A case study of an antibody Fv modelled against a DUF2732 family protein

The target was a DUF2732 family protein, possibly a single domain of it, and the binder was an antibody Fv with a heavy and a light chain. No binding was measured: every structure and outcome described here was computed.

Target sequence: MTSNIELRNSANTKLTYARAIINTILNSAILDNEDIENTLEAALKLIEKANDNVAQINIEVPNA

Starting design: VH: QVQLKESGPGLVAPSQSLSITCTVSGLSLTEYNINWVRQPPGKGLEWLGMINTKGKTVYNSTLKSRLSISKDNSKSQIFLKMNSLQTIDDARYYCVRSDKYIPILDYWGQGTLVTVSA VL: QAVVTQESALTTSPGETVTLTCRSSTGAVTERDLANWVQEKPDHLFTGLIGATSIRIPGVPARFSGSLIGDKAALTITGAQTEDEAIYFCALLFKDELVFGGGTKLTVL

Predicted starting complex, target first:
């Protein structure tokens, strides 16, 4: 069973990589449209997997 | 086990061309980019250029007219050619792996020393 | 024409925390500059430590961390060890070109 801390850390790691991929695209002059699409797809997959990690987090909802 | 090994001529006469081969193992050149970096004796590092997984290249703009980087994916080899060498080109030359999507310089070769000498 | 500037030398002691910095002549360093940190040990042994500002390369000890501090990229060694005595280079990305700083010689006494 994966803890909430492990799920959060895994999501943050994936989002850090996704941001790095996006920043690389923003700095590139040599990527053609196909390269940009494939690279954005890689970033999107990381974001989706980070969302999956977040979706598994168990949140206690206090009853007031 | 990821390894990169540079092989070069050692001595080059002034005004001649330099050719260095980087042979890699434990990685595919369709999955990783390869950079070339040099270090003159007693000095810091200078990035020379990169070849990406599709064979596209970027060069240090101050050296671009003298540089050519190419590769052979099936032989796991990357080639650096530099023209019109002078003594200012004395350096240890390294090939360096970087991630396909992000310029993270992770694995370095041991370097090969090139001396431009009469 | 960008220049990347690092401290020329720093001294620390085993167990201390030390921070190396990396400044850009073009302005504040941000995540878009994709800072790399590389360690050089004798003889000409180079090891990547950090890329994209804060991503630790697999196998690099956890005492090494990368961040942005103010307008600079930073490499922090938390609990320095004698084997950390080395030269540390940073590199920043300008367009598609990497530019290295002059390197910081770290002495651990």
């Amino acid at each position: 069973m994966t803890s909430n801390i492990e799920l959060r850390n895994s999501a943050n790691t994936k989002l850090t990589y996704a941001r790095a991929i996006i920043n690389t695209i923003l700095n590139s002059a040599i990527l053609d449209n196909e390269d940009i699409e494939n690279t954005l797809e890689a970033a999107l997959k990381l974001i989706e997997k980070a969302n999956d990690n977040v979706a598994q987090i168990n949140i206690e909802v206090p009853n007031a | 086990q990821v390894q990169l090994k540079e092989s070069g001529p050692g001595l080059v006469a002034p005004s001649q061309s330099l050719s260095i081969t980087c042979t890699v193992s434990g990685l595919s050149l369709t999955e990783y980019n390869i950079n070339w970096v040099r270090q003159p004796p007693g000095k810091g590092l200078e990035w020379l250029g990169m070849i990406n997984t599709k064979g596209k290249t970027v060069y240090n703009s101050t050296l671009k007219s003298r540089l050519s980087i190419s590769k052979d994916n099936s032989k796991s080899q990357i080639f650096l050619k530099m023209n019109s060498l002078q003594t200012i080109d004395d350096a240890r030359y390294y090939c360096v792996r970087s991630d396909k999507y992000i310029p993270i310089l992770d694995y370095w070769g041991q370097g090969t020393l090139v001396t431009v000498s009469a | 024409q960008a220049v990347v500037t690092q401290e020329s030398a720093l001294t620390t002691s085993p167990g201390e925390t030390v921070t190396l910095t990396c400044r850009s002549s073009t302005g504040a360093v941000t995540e878009r500059d994709l800072a790399n940190w590389v360690q050089e040990k004798p003889d000409h042994l180079f090891t990547g430590l950090i890329g994209a500002t804060s991503i630790r390369i697999p196998g690099v000890p956890a005492r090494f961390s990368g961040s942005l501090i103010g307008d600079k990229a930073a490499l922090t060694i938390t609990g320095a060890q004698t084997e950390d005595e080395a030269i540390y280079f940073c590199a920043l990305l300008f367009k598609d070109e990497l530019v290295f700083g002059g390197g910081t010689k770290l002495t651990v006494l």

Residues are numbered sequentially along each chain, without an antibody numbering scheme. The starting design lay across two target helices and the loop joining them. From heavy CDR-H3, Y101 rested against target I21, T39 and A42, I102 against target A20 and I21, and P103 against target T24. In heavy CDR-H2, K54 and K56 formed salt bridges with the acidic patch of target D32, E34 and D35, while V58 met target I30.

The light chain followed the first helix into the loop. Light I55 covered target T16 and Y17, light E31 paired with target R19, and light L34 lay over target A20, N23 and T24. Light R32 and L93 gathered around target L26 and N27, and light D96 reached target S28, A29 and I30. Each round edited the best design so far, called the template, and was judged against it.

1. The edit was I to V at position 102 of the heavy chain, and in the model it seemed to favor complex formation. This CDR-H3 isoleucine had lain against target A20 and I21. Valine kept both and also reached target Y17, while heavy D99 came against that tyrosine and hydrogen bonded to it. Valine is branched like isoleucine but one carbon smaller, which may have let the loop settle closer to the helix. This design became the template.

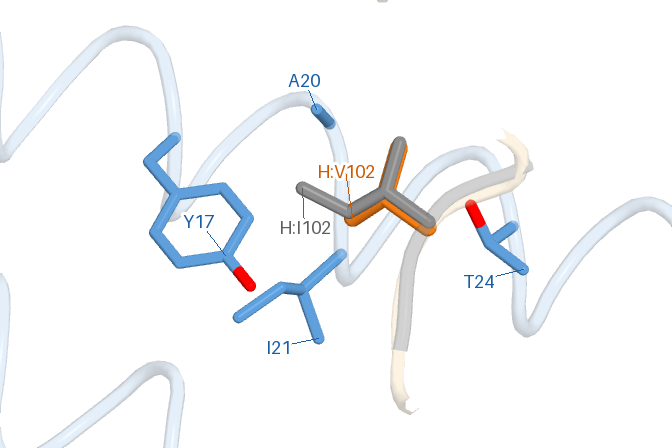
Heavy I to V at position 102 beside target Y17, A20, I21 and T24, with the old side chain gray, the new one orange and target residues blue. Only one of the repeated predictions is pictured each time, with dashes for its possible hydrogen bonds; the description keeps to bonds found in a majority of the models.

2. S to T at position 54 of the light chain was expected to leave affinity essentially intact. Serine and threonine alike only grazed target T16 from CDR-L2. The added methyl group apparently found little to cover at this edge of the interface, and the template stayed as it was.

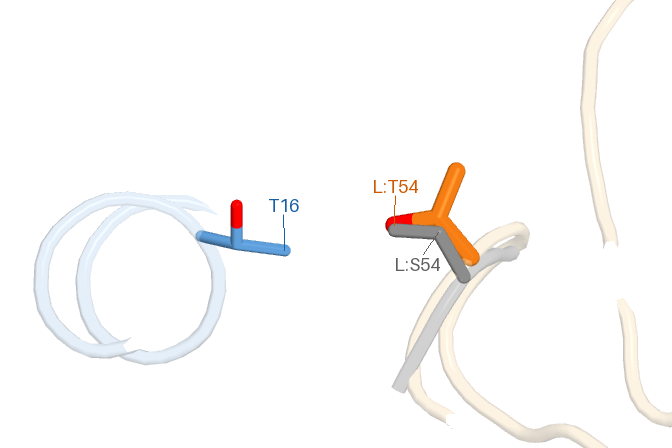
Light S to T at position 54, near target T16.

3. Heavy V to L at position 58 was combined with light R to N at position 32, and the predicted effect on binding was unfavorable. In CDR-H2, leucine made fuller contact with target I30 than valine had. In CDR-L1, asparagine kept the contact with target N23 and the backbone hydrogen bond to target N27, but no longer reached target L26. Losing the nonpolar stem of arginine beside that leucine may have mattered, although the two edits could not be separated. Neither was kept.

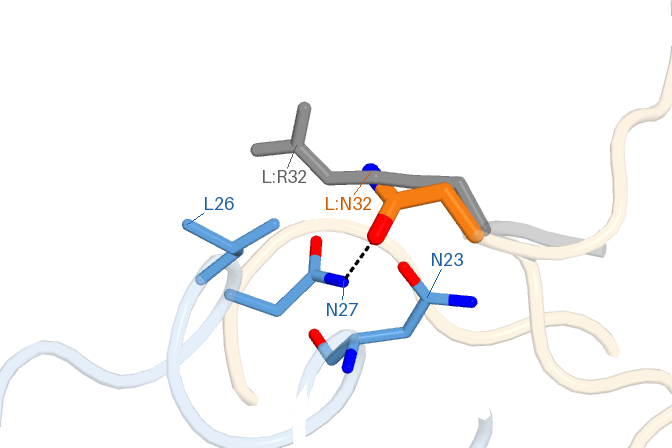
Light R to N at position 32, with target N23, L26 and N27.

4. With heavy V to Y at position 58 and light R to L at position 32, the design was predicted to bind worse than the template. Tyrosine, for all its size, only brushed target I30. Leucine lay against target N23, L26 and N27 and kept its backbone hydrogen bond, and the backbones of light L93 and K95 also bonded to target N27. These added contacts did not explain the decline. The pair was dropped.

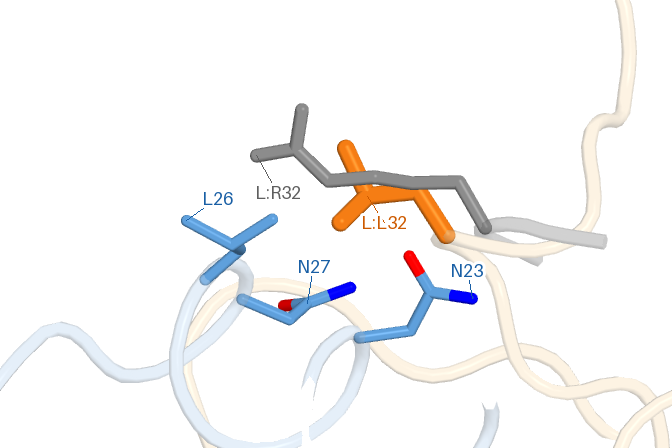
Light R to L at position 32, with target N23, L26 and N27.

5. If K to D at position 54 of the heavy chain were made, the model suggested, binding would be largely untouched. Lysine had rested against target D35, and aspartate put a negative charge close to that acidic residue. Such a pairing normally repels, so its tolerance hinted at an exposed site where water could screen the charges. The template kept lysine.

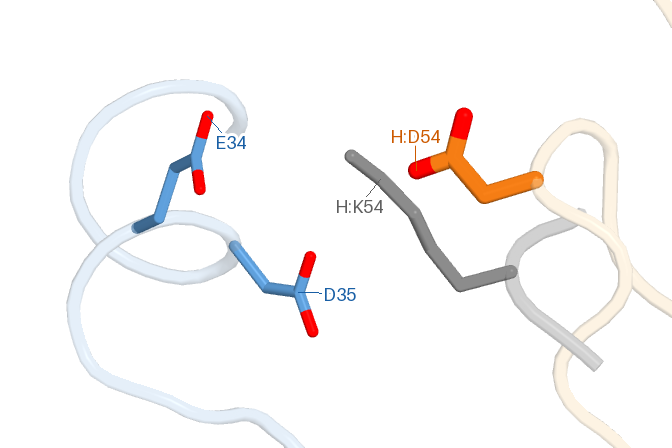
Heavy K to D at position 54, facing target E34 and D35.

6. Heavy Y to T at position 101, together with light K to E at position 95, seemed in the prediction to disfavor complex formation. Tyrosine had spanned both helices, touching target I21, T39 and A42. Threonine retained only T39 of these and made a backbone hydrogen bond to target T24, while heavy D99 lost its close fit against target Y17. Light position 95, in CDR-L3, skimmed target N27 with either charge. The reduced nonpolar cover was a plausible cause, though it was not isolated, and both edits were discarded.

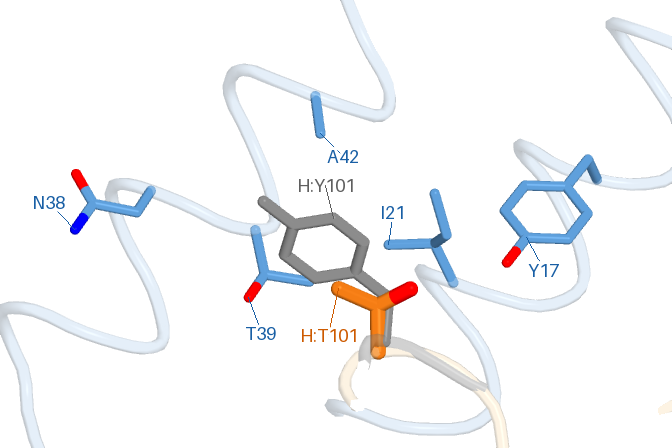
Heavy Y to T at position 101, among target Y17, I21, N38, T39 and A42.

7. Two light chain edits, E to T at position 31 and K to S at position 95, were expected to leave affinity about where it stood. Threonine gave up the salt bridge to target R19, but leaned against that arginine and made a backbone hydrogen bond to target N23. Serine remained as marginal to target N27 as lysine had been. The salt bridge thus appeared replaceable, perhaps because the new contacts compensated. The template was unchanged.

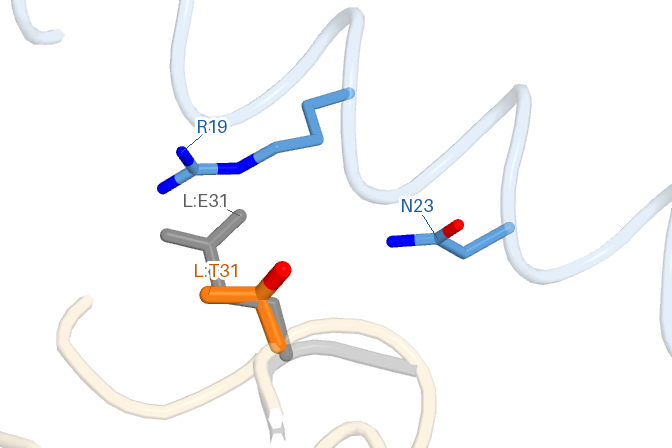
Light E to T at position 31, beside target R19 and N23.

8. For R to I at position 32 and L to V at position 93, both in the light chain, the computed effect on binding was favorable. Isoleucine left target N23 but held the contact with target L26 and the backbone hydrogen bond to target N27. At position 93, the side-chain contact with target N27 gave way to a backbone hydrogen bond, and the backbones of light K95 and D96 also bonded to that residue. Compact, branched side chains may have let CDR-L3 approach the end of the helix. Similar bonds had appeared in round 4 without a net benefit, however, so they were probably only part of the explanation. Both edits entered the template.

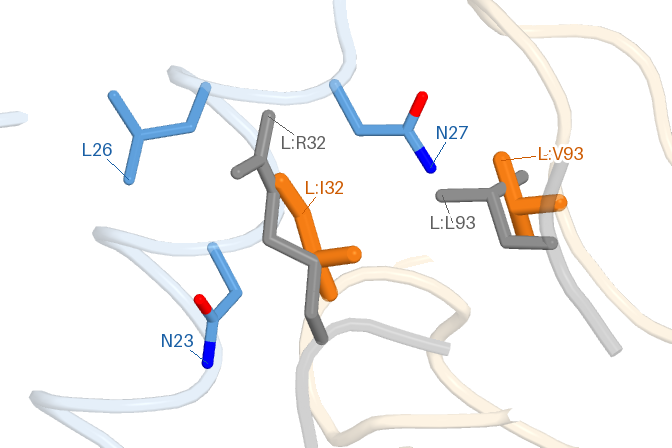
Light R to I at position 32 and L to V at position 93, with target N23, L26 and N27.

9. The design carrying heavy Y to L at position 101 and light I to S at position 32 was predicted to bind worse than the template. Leucine held target I21 but fell short of target T39 and A42. Serine lost target L26 and made only glancing contact with target N23 and N27. The backbone hydrogen bonds to target N27 from light positions 32, 93, 95 and 96 all disappeared. Since both sites lost contacts, this round alone could not apportion the cost. The edits were set aside.

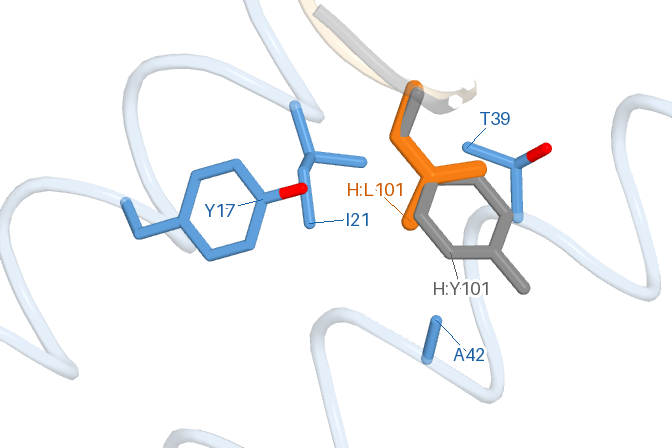
Heavy Y to L at position 101, with target Y17, I21, T39 and A42.

10. Were heavy Y to T at position 101 and light D to N at position 96 made together, predicted binding would be compromised. Threonine touched only target I21. Aspartate had hydrogen bonded to target S28 and to the backbone of target N27, A29 and I30, whereas asparagine lost these bonds and lay against target A29 and L31. A carboxylate accepts hydrogen bonds at both oxygens, so an amide may have suited this loop less well. Light L34 also left target A20. New contacts elsewhere, including heavy V58 with target L31 and light E31 with target N23, evidently did not compensate, and the template stood.

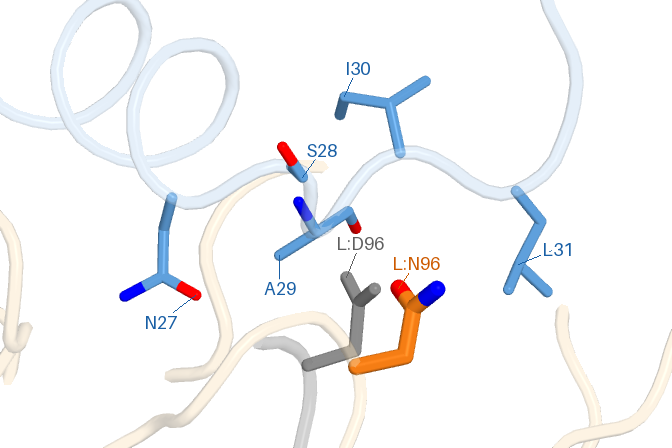
Light D to N at position 96, along target N27, S28, A29, I30 and L31.

11. Relative to the template, P to K at position 103 of the heavy chain seemed to disfavor modelled complex formation strongly. Proline had sat against target T24, which lysine scarcely reached, and heavy D99 lost its close fit against target Y17. A salt bridge from heavy K54 to target D32 and a backbone hydrogen bond from heavy Y101 to target T24 appeared despite the decline. Proline restricts the backbone, so it probably shaped CDR-H3 as well as supplying a small nonpolar surface. It was retained.

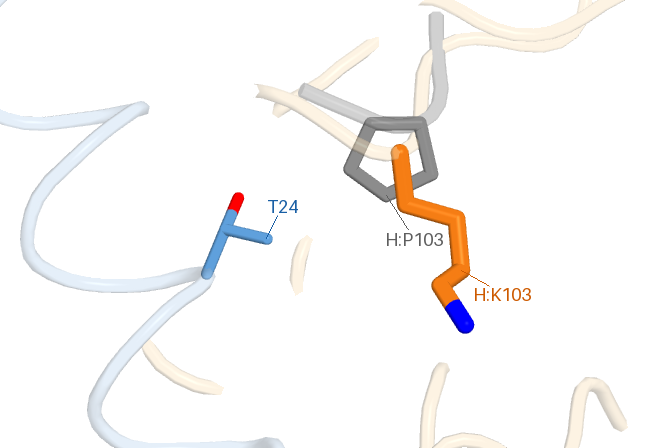
Heavy P to K at position 103, next to target T24.

12. Heavy V to I at position 102 and light I to R at position 32, both returns to starting residues, were expected to lower affinity sharply. Isoleucine kept target A20 and I21, but neither it nor heavy D99 now engaged target Y17, reversing the changes of round 1. Light L34 also lost target A20. Arginine made the same contacts with target L26 and N27 that isoleucine had. The visible damage therefore centered on heavy position 102, although arginine may have shared in the cost. Neither reversion was adopted.

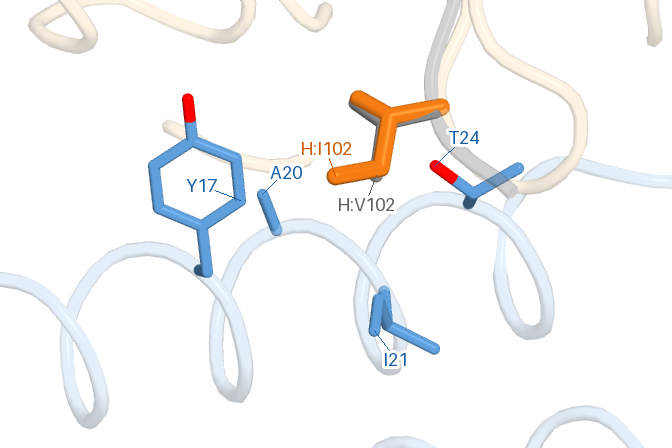
Heavy V to I at position 102, with target Y17, A20, I21 and T24.

13. Heavy Y to D at position 101 was paired with light D to F at position 96, and the predicted effect on binding was strongly unfavorable. The variant could not be placed reliably on the target, so no new contacts could be read. One edit put a charge where a ring had covered target I21 and A42, and the other put a ring where a carboxylate had bonded to the target loop. Either mismatch could have been responsible, and the template was left alone.

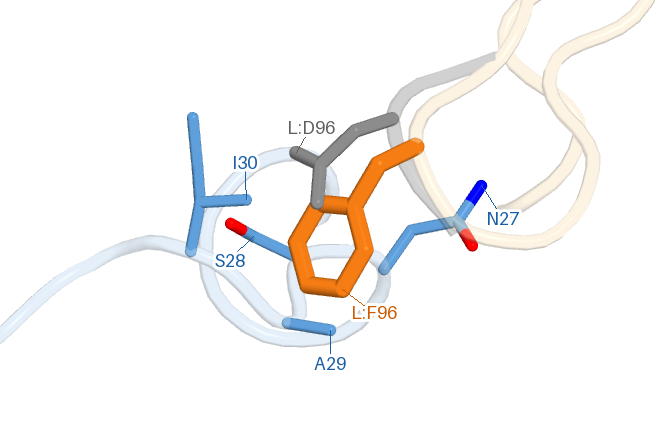
Light D to F at position 96, with the variant laid onto the earlier design's pose near target N27, S28, A29 and I30.

14. With Y to F at position 101 and V to L at position 102, both in the heavy chain, the computed design probably bound worse than the template. Phenylalanine kept target T39 but lost target I21 and A42. Leucine touched target Y17, A20 and I21 as valine had, yet heavy D99 came away from target Y17 and light L34 from target A20. Heavy K54 gained a salt bridge to target D32. The larger residue at position 102 may have held its neighbors off the helix, though its share was not isolated. The pair was not carried forward.

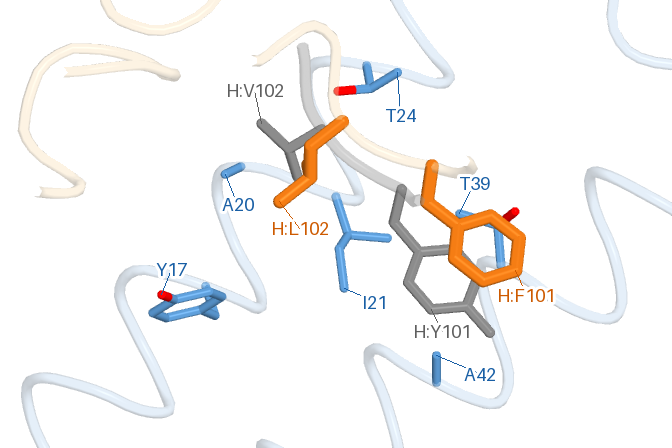
Heavy V to L at position 102 and Y to F at position 101, with target Y17, A20, I21, T24, T39 and A42.

15. If K to R at position 54 of the heavy chain were made, predicted binding would hardly change. Lysine had paired with target D35, while the broader charged group of arginine bridged to target D32, E34 and D35. Taken with the tolerance of aspartate in round 5, this suggested that charge at this position contributed little. Lysine stayed.

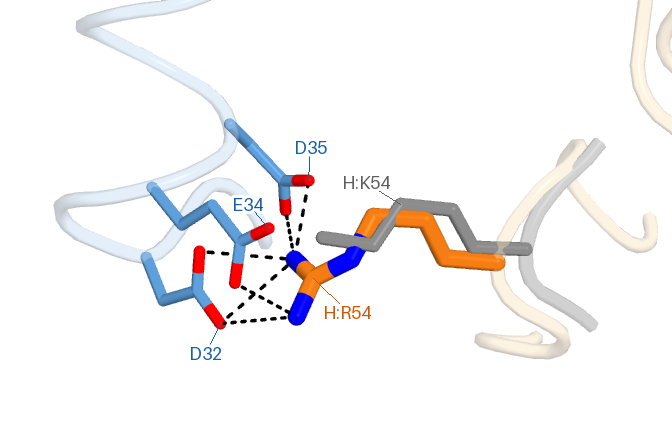
Heavy K to R at position 54, facing target D32, E34 and D35.

16. Heavy Y to L at position 101, made alone, seemed to leave modelled complex formation about the same. Leucine again kept target I21 and gave up target T39 and A42, so the reach to the second helix appeared dispensable. The result also pointed to light I to S at position 32 as the likely source of the loss in round 9, which had used the same template. Tyrosine remained in place.

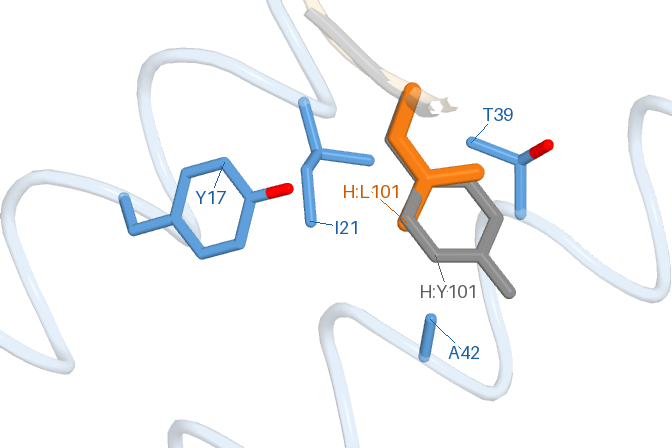
Heavy Y to L at position 101, shown with target Y17, I21, T39 and A42.

17. D to M at position 99 and V to F at position 102, both in the heavy chain, were expected to lower affinity greatly. Aspartate had hydrogen bonded to target Y17, whereas methionine found no lasting contact with the target. Phenylalanine still met target Y17, A20 and I21, and heavy Y101 gained a backbone hydrogen bond to target T24. Light L34 lost target A20, as it had with isoleucine and leucine at heavy position 102. Crowding and the missing bond to the tyrosine could both have contributed. Both edits were rejected.

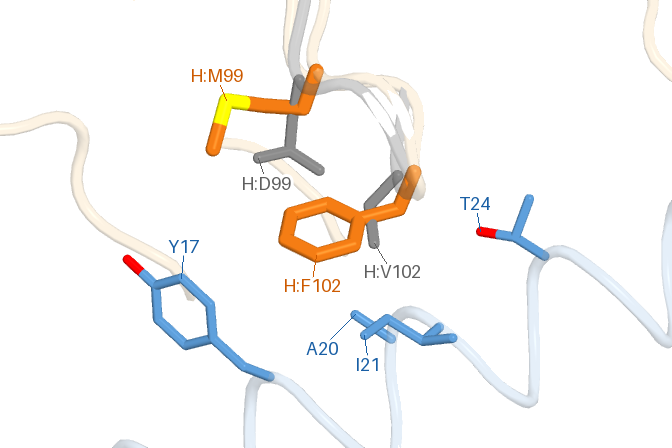
Heavy V to F at position 102 and D to M at position 99, with target Y17, A20, I21 and T24.

18. For heavy V to P at position 58 with light I to M at position 55, the predicted effect on binding was favorable. Proline met target I30 as valine had, and methionine in CDR-L2 covered target T16 and Y17 as isoleucine had. Elsewhere, light I32 came against target N27 and light K95 hydrogen bonded to the backbone of target L26. A stiffer proline or a more pliable methionine may have adjusted the fit, but the unchanged partners did not show which edit helped. Both were carried forward.

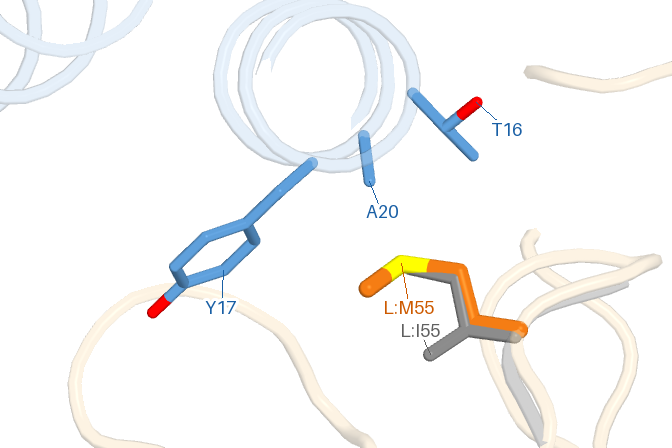
Light I to M at position 55, with target T16, Y17 and A20.

The design from round 18 was the best overall. It differed from the start at heavy P58 and V102 and at light I32, M55 and V93. Its interface was modelled with confidence, and it was predicted to bind far better than the starting design.

Final design: VH: QVQLKESGPGLVAPSQSLSITCTVSGLSLTEYNINWVRQPPGKGLEWLGMINTKGKTPYNSTLKSRLSISKDNSKSQIFLKMNSLQTIDDARYYCVRSDKYVPILDYWGQGTLVTVSA VL: QAVVTQESALTTSPGETVTLTCRSSTGAVTEIDLANWVQEKPDHLFTGLIGATSMRIPGVPARFSGSLIGDKAALTITGAQTEDEAIYFCALVFKDELVFGGGTKLTVL

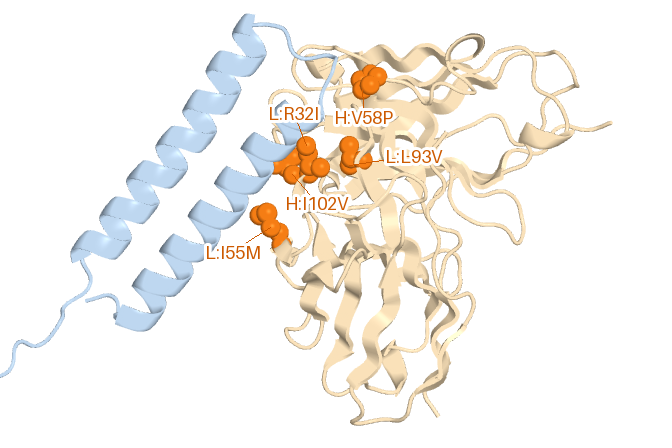
The whole final complex, with the target pale blue, the binder pale orange and the side chains that differ from the start as orange spheres.

Along the target's first helix, the predictions favored a close fit by compact side chains. Heavy position 102 did best with valine against target Y17, A20 and I21, with heavy D99 bonding to Y17 and light L34 covering A20. Every larger residue tried at position 102 came with poorer predicted binding, although only isoleucine was compared in isolation. Heavy position 103 favored proline over lysine against target T24. Heavy position 101 accepted tyrosine or leucine against target I21, while threonine, aspartate and phenylalanine appeared only in unfavorable pairs.

At the end of that helix and in the loop, the predictions favored light I32 against target L26, together with light V93 and backbone hydrogen bonds to target N27. Small polar residues at light position 32 were best avoided, as was replacing light D96, the hydrogen bond partner of the loop, though that evidence came from paired edits. Heavy P58 at target I30 and light M55 over target T16 and Y17 were favored as a pair. Heavy position 54 and light positions 31, 54 and 95 tolerated change, and extra salt bridges from heavy position 54 to the acidic patch brought no predicted gain.